# Designing a minibinder for a Nocardia ParB N-terminal domain protein

An arginine, with its long arm and positive charge, sits next to a histidine on one helix of the target, a ParB N-terminal domain-containing protein from Nocardia. The sequence used may be a single domain of that protein, and the binder is a 91-residue miniprotein. All structures and binding effects here are computed predictions, with no experiment behind them.

Target sequence: MQTVAERTEYLVETVTGVNPVHEVQDHAKLAILTESMREHGWQGPPLVIDGDQAITGAHRFAAAENLRGDGIDIRFPVVQVAALADEYGIGWPEIRAEHTEYDSYIELIDRLPADVVDYFGLDLH

Starting binder: SSFSKMLSKEEAKERFKDYKAAVDSIIERLEKSGASESALKRARKLREALTEMLNQFDEEDDYGYYDSDNPDLPPIIENLIEKLEEVLEKQ

Predicted starting complex, target first:
């Protein structure tokens, strides 16, 4: 039995930049994550992205940017949302054609297995 | 485990207070031992973050629908404290 991490590992790409989901507001959480990343490098699952646009991981991206500002080159793993959908037999082009951008991500998340949603942090609440 | 998830907000807040007390003690000891500015800066940043978390402990998560990047902070904080204690042992 493959874990979600094992099954999706071949989809992972390494990048140096994305457009973040949003501005980070919890600066205490950001500071803690920045220091943890300084000690251990990237931790946790790949970011899920759509083209250059991240849909997860605002705090981890901001932590990587903090470290880059300190001269530490952080490259981070990503998975394209279309590739993830394809891995689980979900017709992403059809979803995109039928929904606004925001609603298309909600629809994808509704169709993905719960363990995949949990692993990638795709909870939209 | 499900046992650790039974902590109330008040019990969790006391745990973060204990983390801050440990970091306060570490900073005092690093200052007395003449530790590097890098070690002191890291310890002071952790103290600052814990202080802010204690001030915000009751606030709801207000991040957007795509941002569920909310790792379990106690193990991360405990690891950072452990690393600072290792620095003290090398003084």
């Amino acid at each position: 039995m493959q874990t979600v991490a094992e099954r999706t590992e071949y989809l992972v790409e390494t990048v140096t930049g994305v457009n973040p989901v949003h501005e980070v507001q919890d600066h205490a959480k950001l500071a803690i994550l920045t220091e943890s990343m300084r000690e251990h490098g990237w931790q946790g699952p790949p970011l899920v992205i759509d083209g250059d646009q991240a849909i997860t991981g605002a705090h981890r991206f901001a932590a990587a940017e903090n470290l880059r500002g300190d001269g530490i080159d952080i490259r981070f793993p990503v998975v394209q949302v279309a590739a993830l959908a394809d891995e689980y037999g979900i017709g992403w082009p059809e979803i995109r054609a039928e929904h606004t951008e925001y609603d298309s991500y909600i629809e994808l998340i509704d169709r993905l297995p719960a363990d995949v949603v949990d692993y990638f942090g795709l909870d939209l609440h | 485990s499900s046992f650790s998830k039974m902590l109330s907000k008040e019990e969790a807040k006391e745990r973060f207070k204990d983390y801050k007390a440990a970091v306060d003690s570490i900073i005092e000891r690093l200052e007395k031992s003449g530790a590097s500015e890098s070690a002191l800066k890291r310890a002071r940043k952790l103290r600052e973050a814990l202080t802010e978390m204690l001030n915000q402990f009751d606030e709801e998560d207000d991040y957007g629908y795509y941002d569920s990047d909310n790792p379990d902070l106690p193990p991360i904080i405990e690891n950072l404290i452990e690393k600072l204690e290792e620095v003290l042992e090398k003084q």

Each round makes one or two mutations in the best design so far and is compared with it.

1. What does S68D/I76A do to the starting binder? It is predicted to strengthen binding, and both mutations are carried forward. In a binder loop, Ser68 touches the target's Gly121 and Asp123 and hydrogen-bonds to the Gly121 backbone. Asp68 instead lies against Thr56 and Gly121 and bonds to the backbone of Gly57, whose amide could suit a carboxylate. Position 76, in helix 3, only grazes the target's Ile32, Leu33 and Ser36 with either side chain. The binder also shifts: its Leu46 reaches Ile32, and its Asp67 and Asp72 form salt bridges with the target's Lys29 and Arg60, respectively. Neither mutation can take the credit alone.

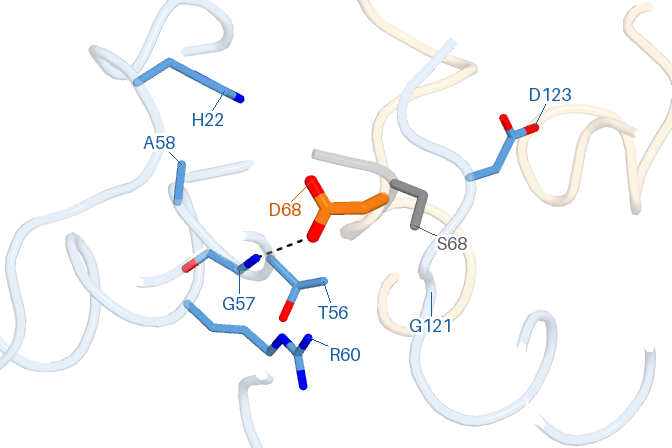
S68D, with the old side chain gray, the new one orange and target residues, including Thr56, Gly57 and Gly121, blue. Throughout, dashed lines are the polar contacts of just the one model drawn; the discussion ignores those that don't recur across predictions.

2. How does L80H/K83H, in helix 3, fare? The variant is a far poorer predicted binder, with no reliable placement on the target. The binder's Leu80 rests against the target's Glu35 and Ser36, while Lys83 just brushes Glu39. A rigid, polar ring may be a poor substitute for leucine there, though the two mutations cannot be separated.

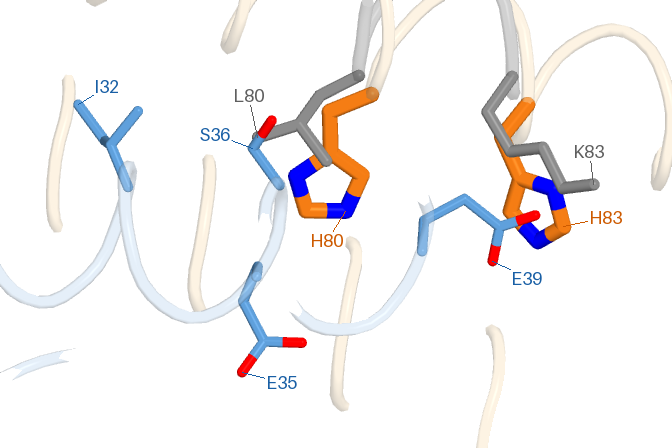
L80H/K83H beside the target's Ile32, Glu35, Ser36 and Glu39.

3. What happens with M53W/I77Y, in helices 2 and 3? The modelled interaction gets much weaker. The binder's Met53 covers the target's Ala28, Lys29 and Ile32, and its Ile77 also meets Ile32. The variant has no dependable pose, perhaps because two large aromatic rings crowd a space that aliphatic side chains already fill.

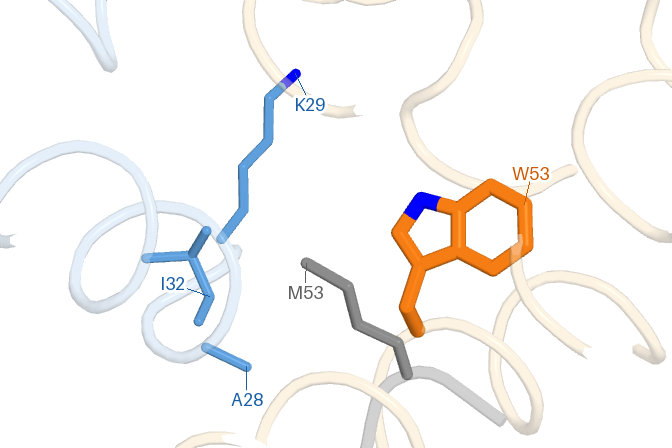
M53W near the target's Ala28, Lys29 and Ile32.

4. What is the effect of A49L, in helix 2? Predicted binding is about the same, so Ala49 stays. Alanine sits against the target's Ala28 and Ile32, and leucine keeps both while adding Ala31. However, the binder's Leu46 loses its contact with Ile32, so the extra bulk may simply trade one hydrophobic contact for another.

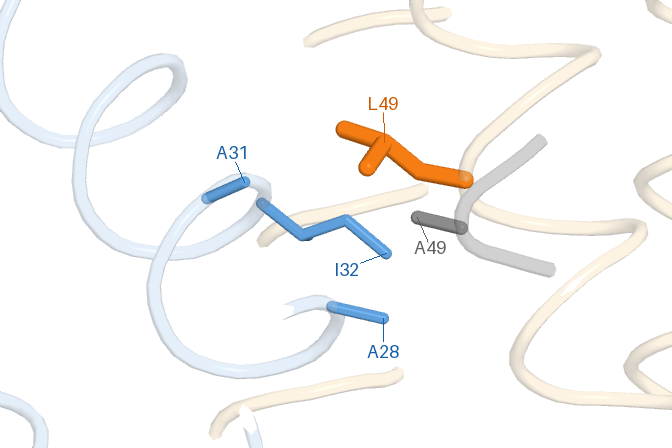
A49L with the target's Ala28, Ala31 and Ile32.

5. How does D69A/L80M, in the loop and helix 3, compare? It is far inferior by the score and yields no trustworthy complex. The binder's Asp69 lies against the target's Leu33, Gly57 and His59. It hydrogen-bonds to His59 and to the backbone of Ala58 and His59, and forms a salt bridge with Arg60. Alanine's methyl group can supply none of these polar bonds, which makes it the likely cause, although replacing Leu80 beside Glu35 and Ser36 may contribute.

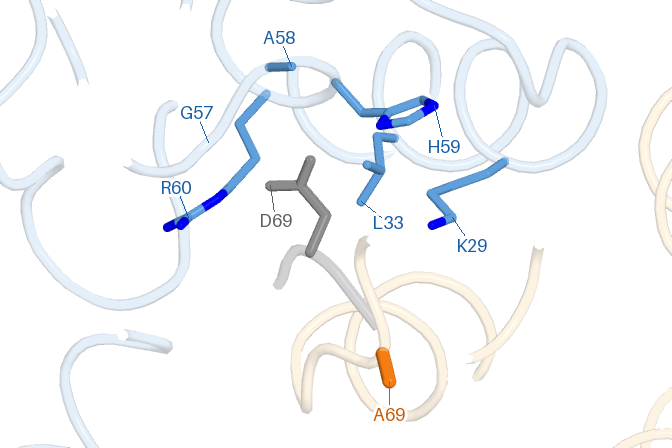
D69A laid onto the earlier design's pose, near the target's Gly57, Ala58, His59 and Arg60.

6. What comes of S2N/D68L, both in binder loops? The pair is predicted to weaken binding, and the pose becomes uncertain. The binder's Ser2 hydrogen-bonds to the target's Asp123, and its Asp68 to the backbone of Gly57. Leucine's side chain cannot make that bond, which suggests a need for a polar group at 68, but Asn2 could share the blame.

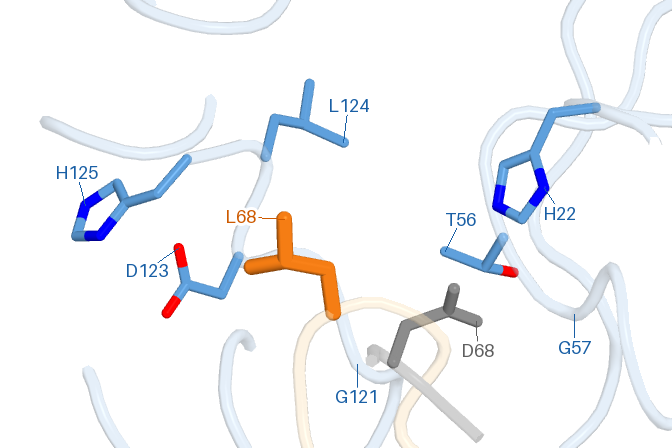
D68L among the target's His22, Thr56, Gly57 and Gly121.

7. What does the loop mutation D69L do on its own? The modelled interaction gets far weaker, with no convincing pose. Leucine branches much as aspartate does, but cannot bond to the target's Ala58 and His59 or pair with Arg60. Together with round 5, this suggests that the spot needs the carboxylate itself, and that filling the space is not enough.

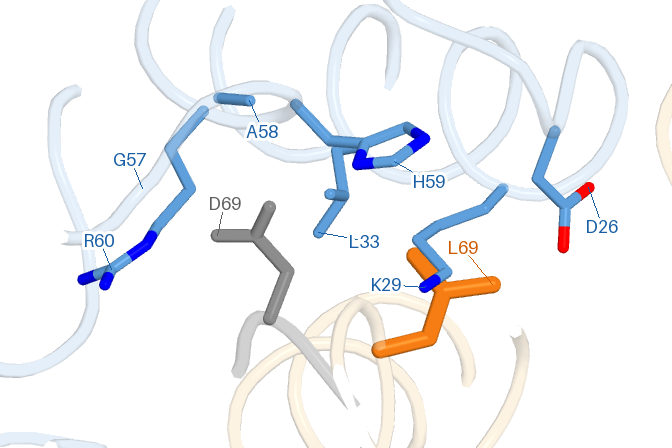
D69L laid onto the earlier design's pose, near the target's Ala58, His59 and Arg60.

8. Where does I77V, in helix 3, leave the design? It is roughly level by the score, and Ile77 is kept. Valine, one carbon smaller, still touches the target's Ile32. The binder's Leu46 loses Ile32, and its Met53 loses both Ala28 and Ile32, so this hydrophobic patch appears to tolerate some loosening.

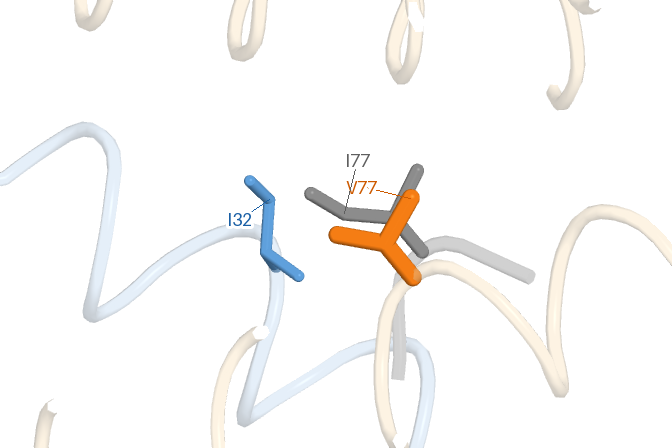
I77V next to the target's Ile32.

9. How does the binder respond to D68E/L73I, in the loop and helix 3? It becomes a poorer predicted binder. Glu68 keeps the charge and the contact with the target's Thr56, but gives up Gly121 and the Gly57 backbone bond, bonding to His22 instead. Leu73 touches the target's Lys29, Ile32 and Leu33, whereas Ile73 misses Ile32. Either loss could matter, which suggests that length and branching count even when the chemistry is conserved.

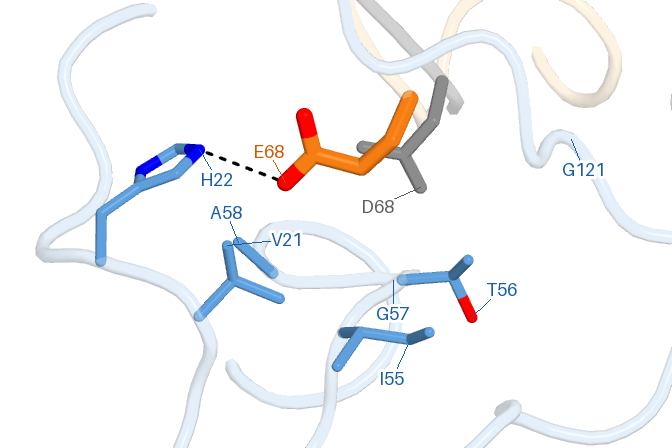
D68E with the target's His22, Thr56, Gly57 and Gly121.

10. What follows from L73E/K83E, both in helix 3? Predicted binding weakens sharply, and the model cannot settle on a pose. Glu73 puts a charge where leucine meets the target's nonpolar Ile32 and Leu33, and having Lys29 nearby evidently does not rescue the variant. Glu83 may also be repelled by the target's Glu39, which Lys83 only skims.

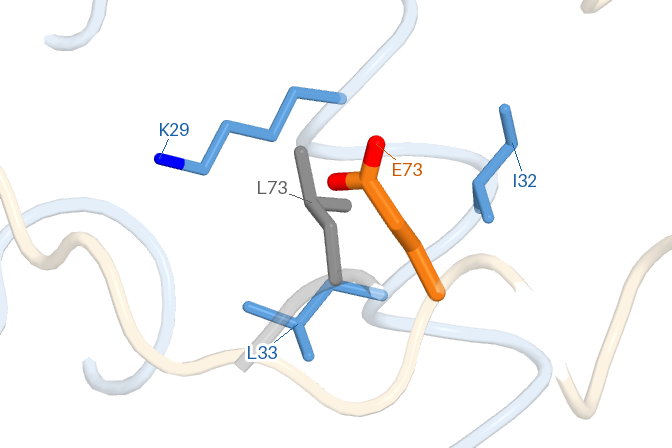
L73E beside the target's Lys29, Ile32 and Leu33.

11. And what of L73K/N79T, in the same helix? This variant is much inferior by the score and lacks a reliable pose. Lys73 brings a positive charge to the same nonpolar spot, close to the target's Lys29, while Thr79 replaces an asparagine that leans on the target's His40. Both charges at 73 accompany large losses, which points to a hydrophobic requirement, although neither is tested alone.

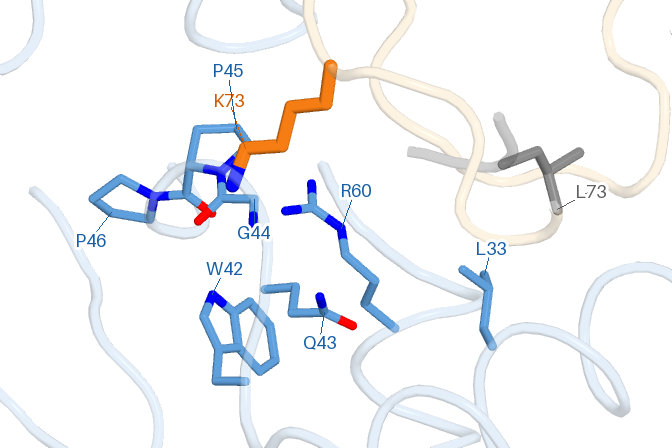
L73K laid onto the earlier design's pose, near the target's Leu33, Gly44, Pro45 and Arg60.

12. How does Y63F/L80F, in the loop and helix 3, turn out? The modelled interaction is much weaker, and the binder's placement is in doubt. Phe63 lacks the hydroxyl of Tyr63, which hydrogen-bonds to the target's Gln25. Phe80 may be too bulky for leucine's place against the target's Glu35 and Ser36. Histidine and methionine at 80 also appear in much poorer predicted binders, but always with a second mutation.

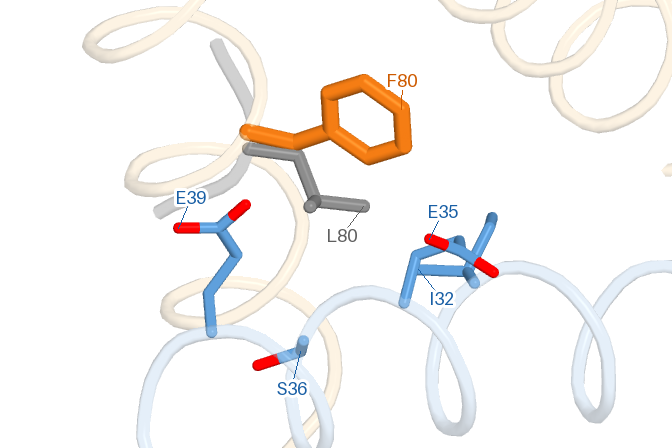
L80F near the target's Ile32, Glu35, Ser36 and Glu39.

13. What difference does D72Q, in helix 3, make? It is predicted to strengthen binding greatly and is carried forward. Asp72 both lies against the target's Arg60 and forms a salt bridge with it, whereas Gln72 keeps only the packing. The contacts alone do not explain the gain. One possibility is that, with the binder's Asp69 already paired to Arg60, a neutral side chain relieves the crowding of negative charge around Asp67, Asp68 and Asp69.

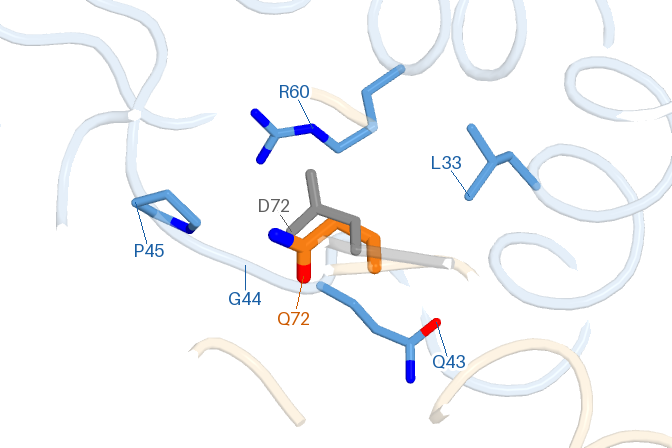
D72Q with the target's Leu33, Gly44, Pro45 and Arg60.

14. How does N70S/K83I, in helix 3, measure up? It gives a better predicted binder, and both mutations are kept. Ser70 preserves the hydrogen bond that Asn70 makes to the target's Lys29. Lys83 hardly reaches the target's Glu39 and His40, but Ile83 settles against Glu39, possibly along its carbon stem. Elsewhere, the binder's Met6 gains Leu124 and its Asp69 bonds to the Arg60 backbone, while its Tyr66 loses His125. The benefit cannot be assigned to one mutation.

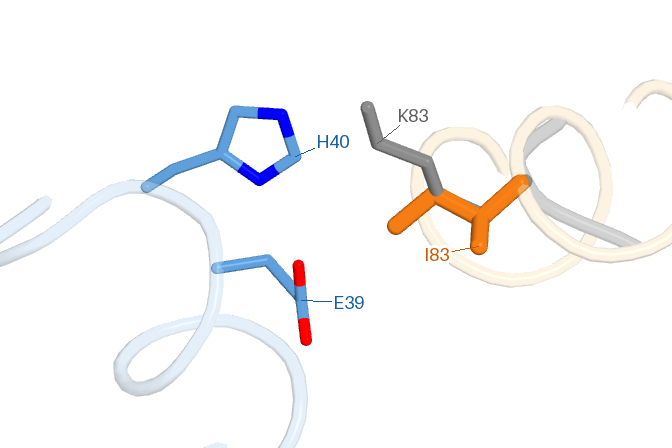
K83I beside the target's Glu39 and His40.

15. What does D61P do in the binder's loop? It is far inferior by the score, leaving no credible pose. Asp61 has no consistent contact with the target, so lost contacts do not explain this. Proline restricts the backbone and may distort the loop that goes on to present Asp67, Asp68 and Asp69.

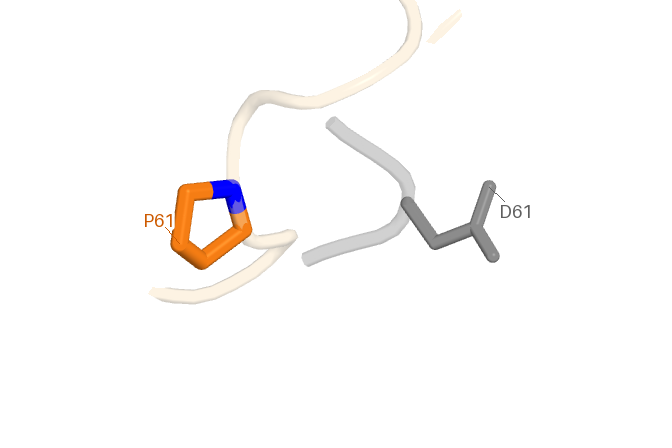
D61P laid onto the earlier design's pose, with no target residue close enough to be drawn.

16. What is the result of R42K/Y65T, in helix 2 and the loop? The modelled interaction gets weaker. Lys42 retains arginine's salt bridge with the target's Glu39, and Thr65 retains tyrosine's backbone hydrogen bond to the target's Lys29. The binder's Met6 does lose its contact with Leu124, but the contacts at the mutated positions offer no explanation.

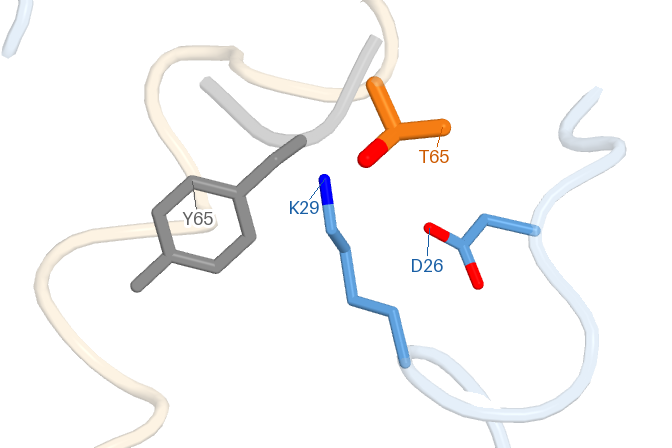
Y65T near the target's Asp26 and Lys29.

The best design overall comes from round 14 and carries S68D/N70S/D72Q/I76A/K83I. It is a far better predicted binder than the start, and its interface is modelled with confidence.

Final binder: SSFSKMLSKEEAKERFKDYKAAVDSIIERLEKSGASESALKRARKLREALTEMLNQFDEEDDYGYYDDDSPQLPPAIENLIEILEEVLEKQ

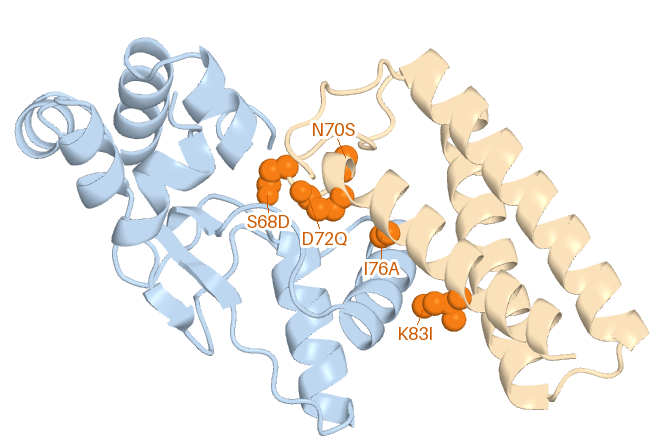
The whole final complex, with the target pale blue, the binder pale orange and the side chains that differ from the start as orange spheres.

The predictions favor a binder that anchors an acidic loop at the target's Gly57 to Arg60. Binder position 69 has the clearest requirement: an aspartate, bonding to the backbone there and to the His59 and Arg60 side chains. Aspartate also appears to suit 68, while Asp67 and Ser70 engage the target's Lys29. At 72, neutral glutamine is strongly preferred to another aspartate.

They also favor aliphatic cover for the target's Ala28, Ile32 and Leu33, supplied by the binder's Ala49, Met53, Leu73 and Ile77, with leucine at 49 or valine at 77 tolerated. Farther along that target helix, the preferred design sets Leu80 against Glu35 and Ser36, and both Ile83 and Arg42 against Glu39.

The clearest things to avoid are a nonpolar residue at 69 and proline at 61. On the less certain evidence of paired mutations, the predictions also discourage a charge at 73, leucine or glutamate at 68, and aromatic rings at 53, 77 or 80.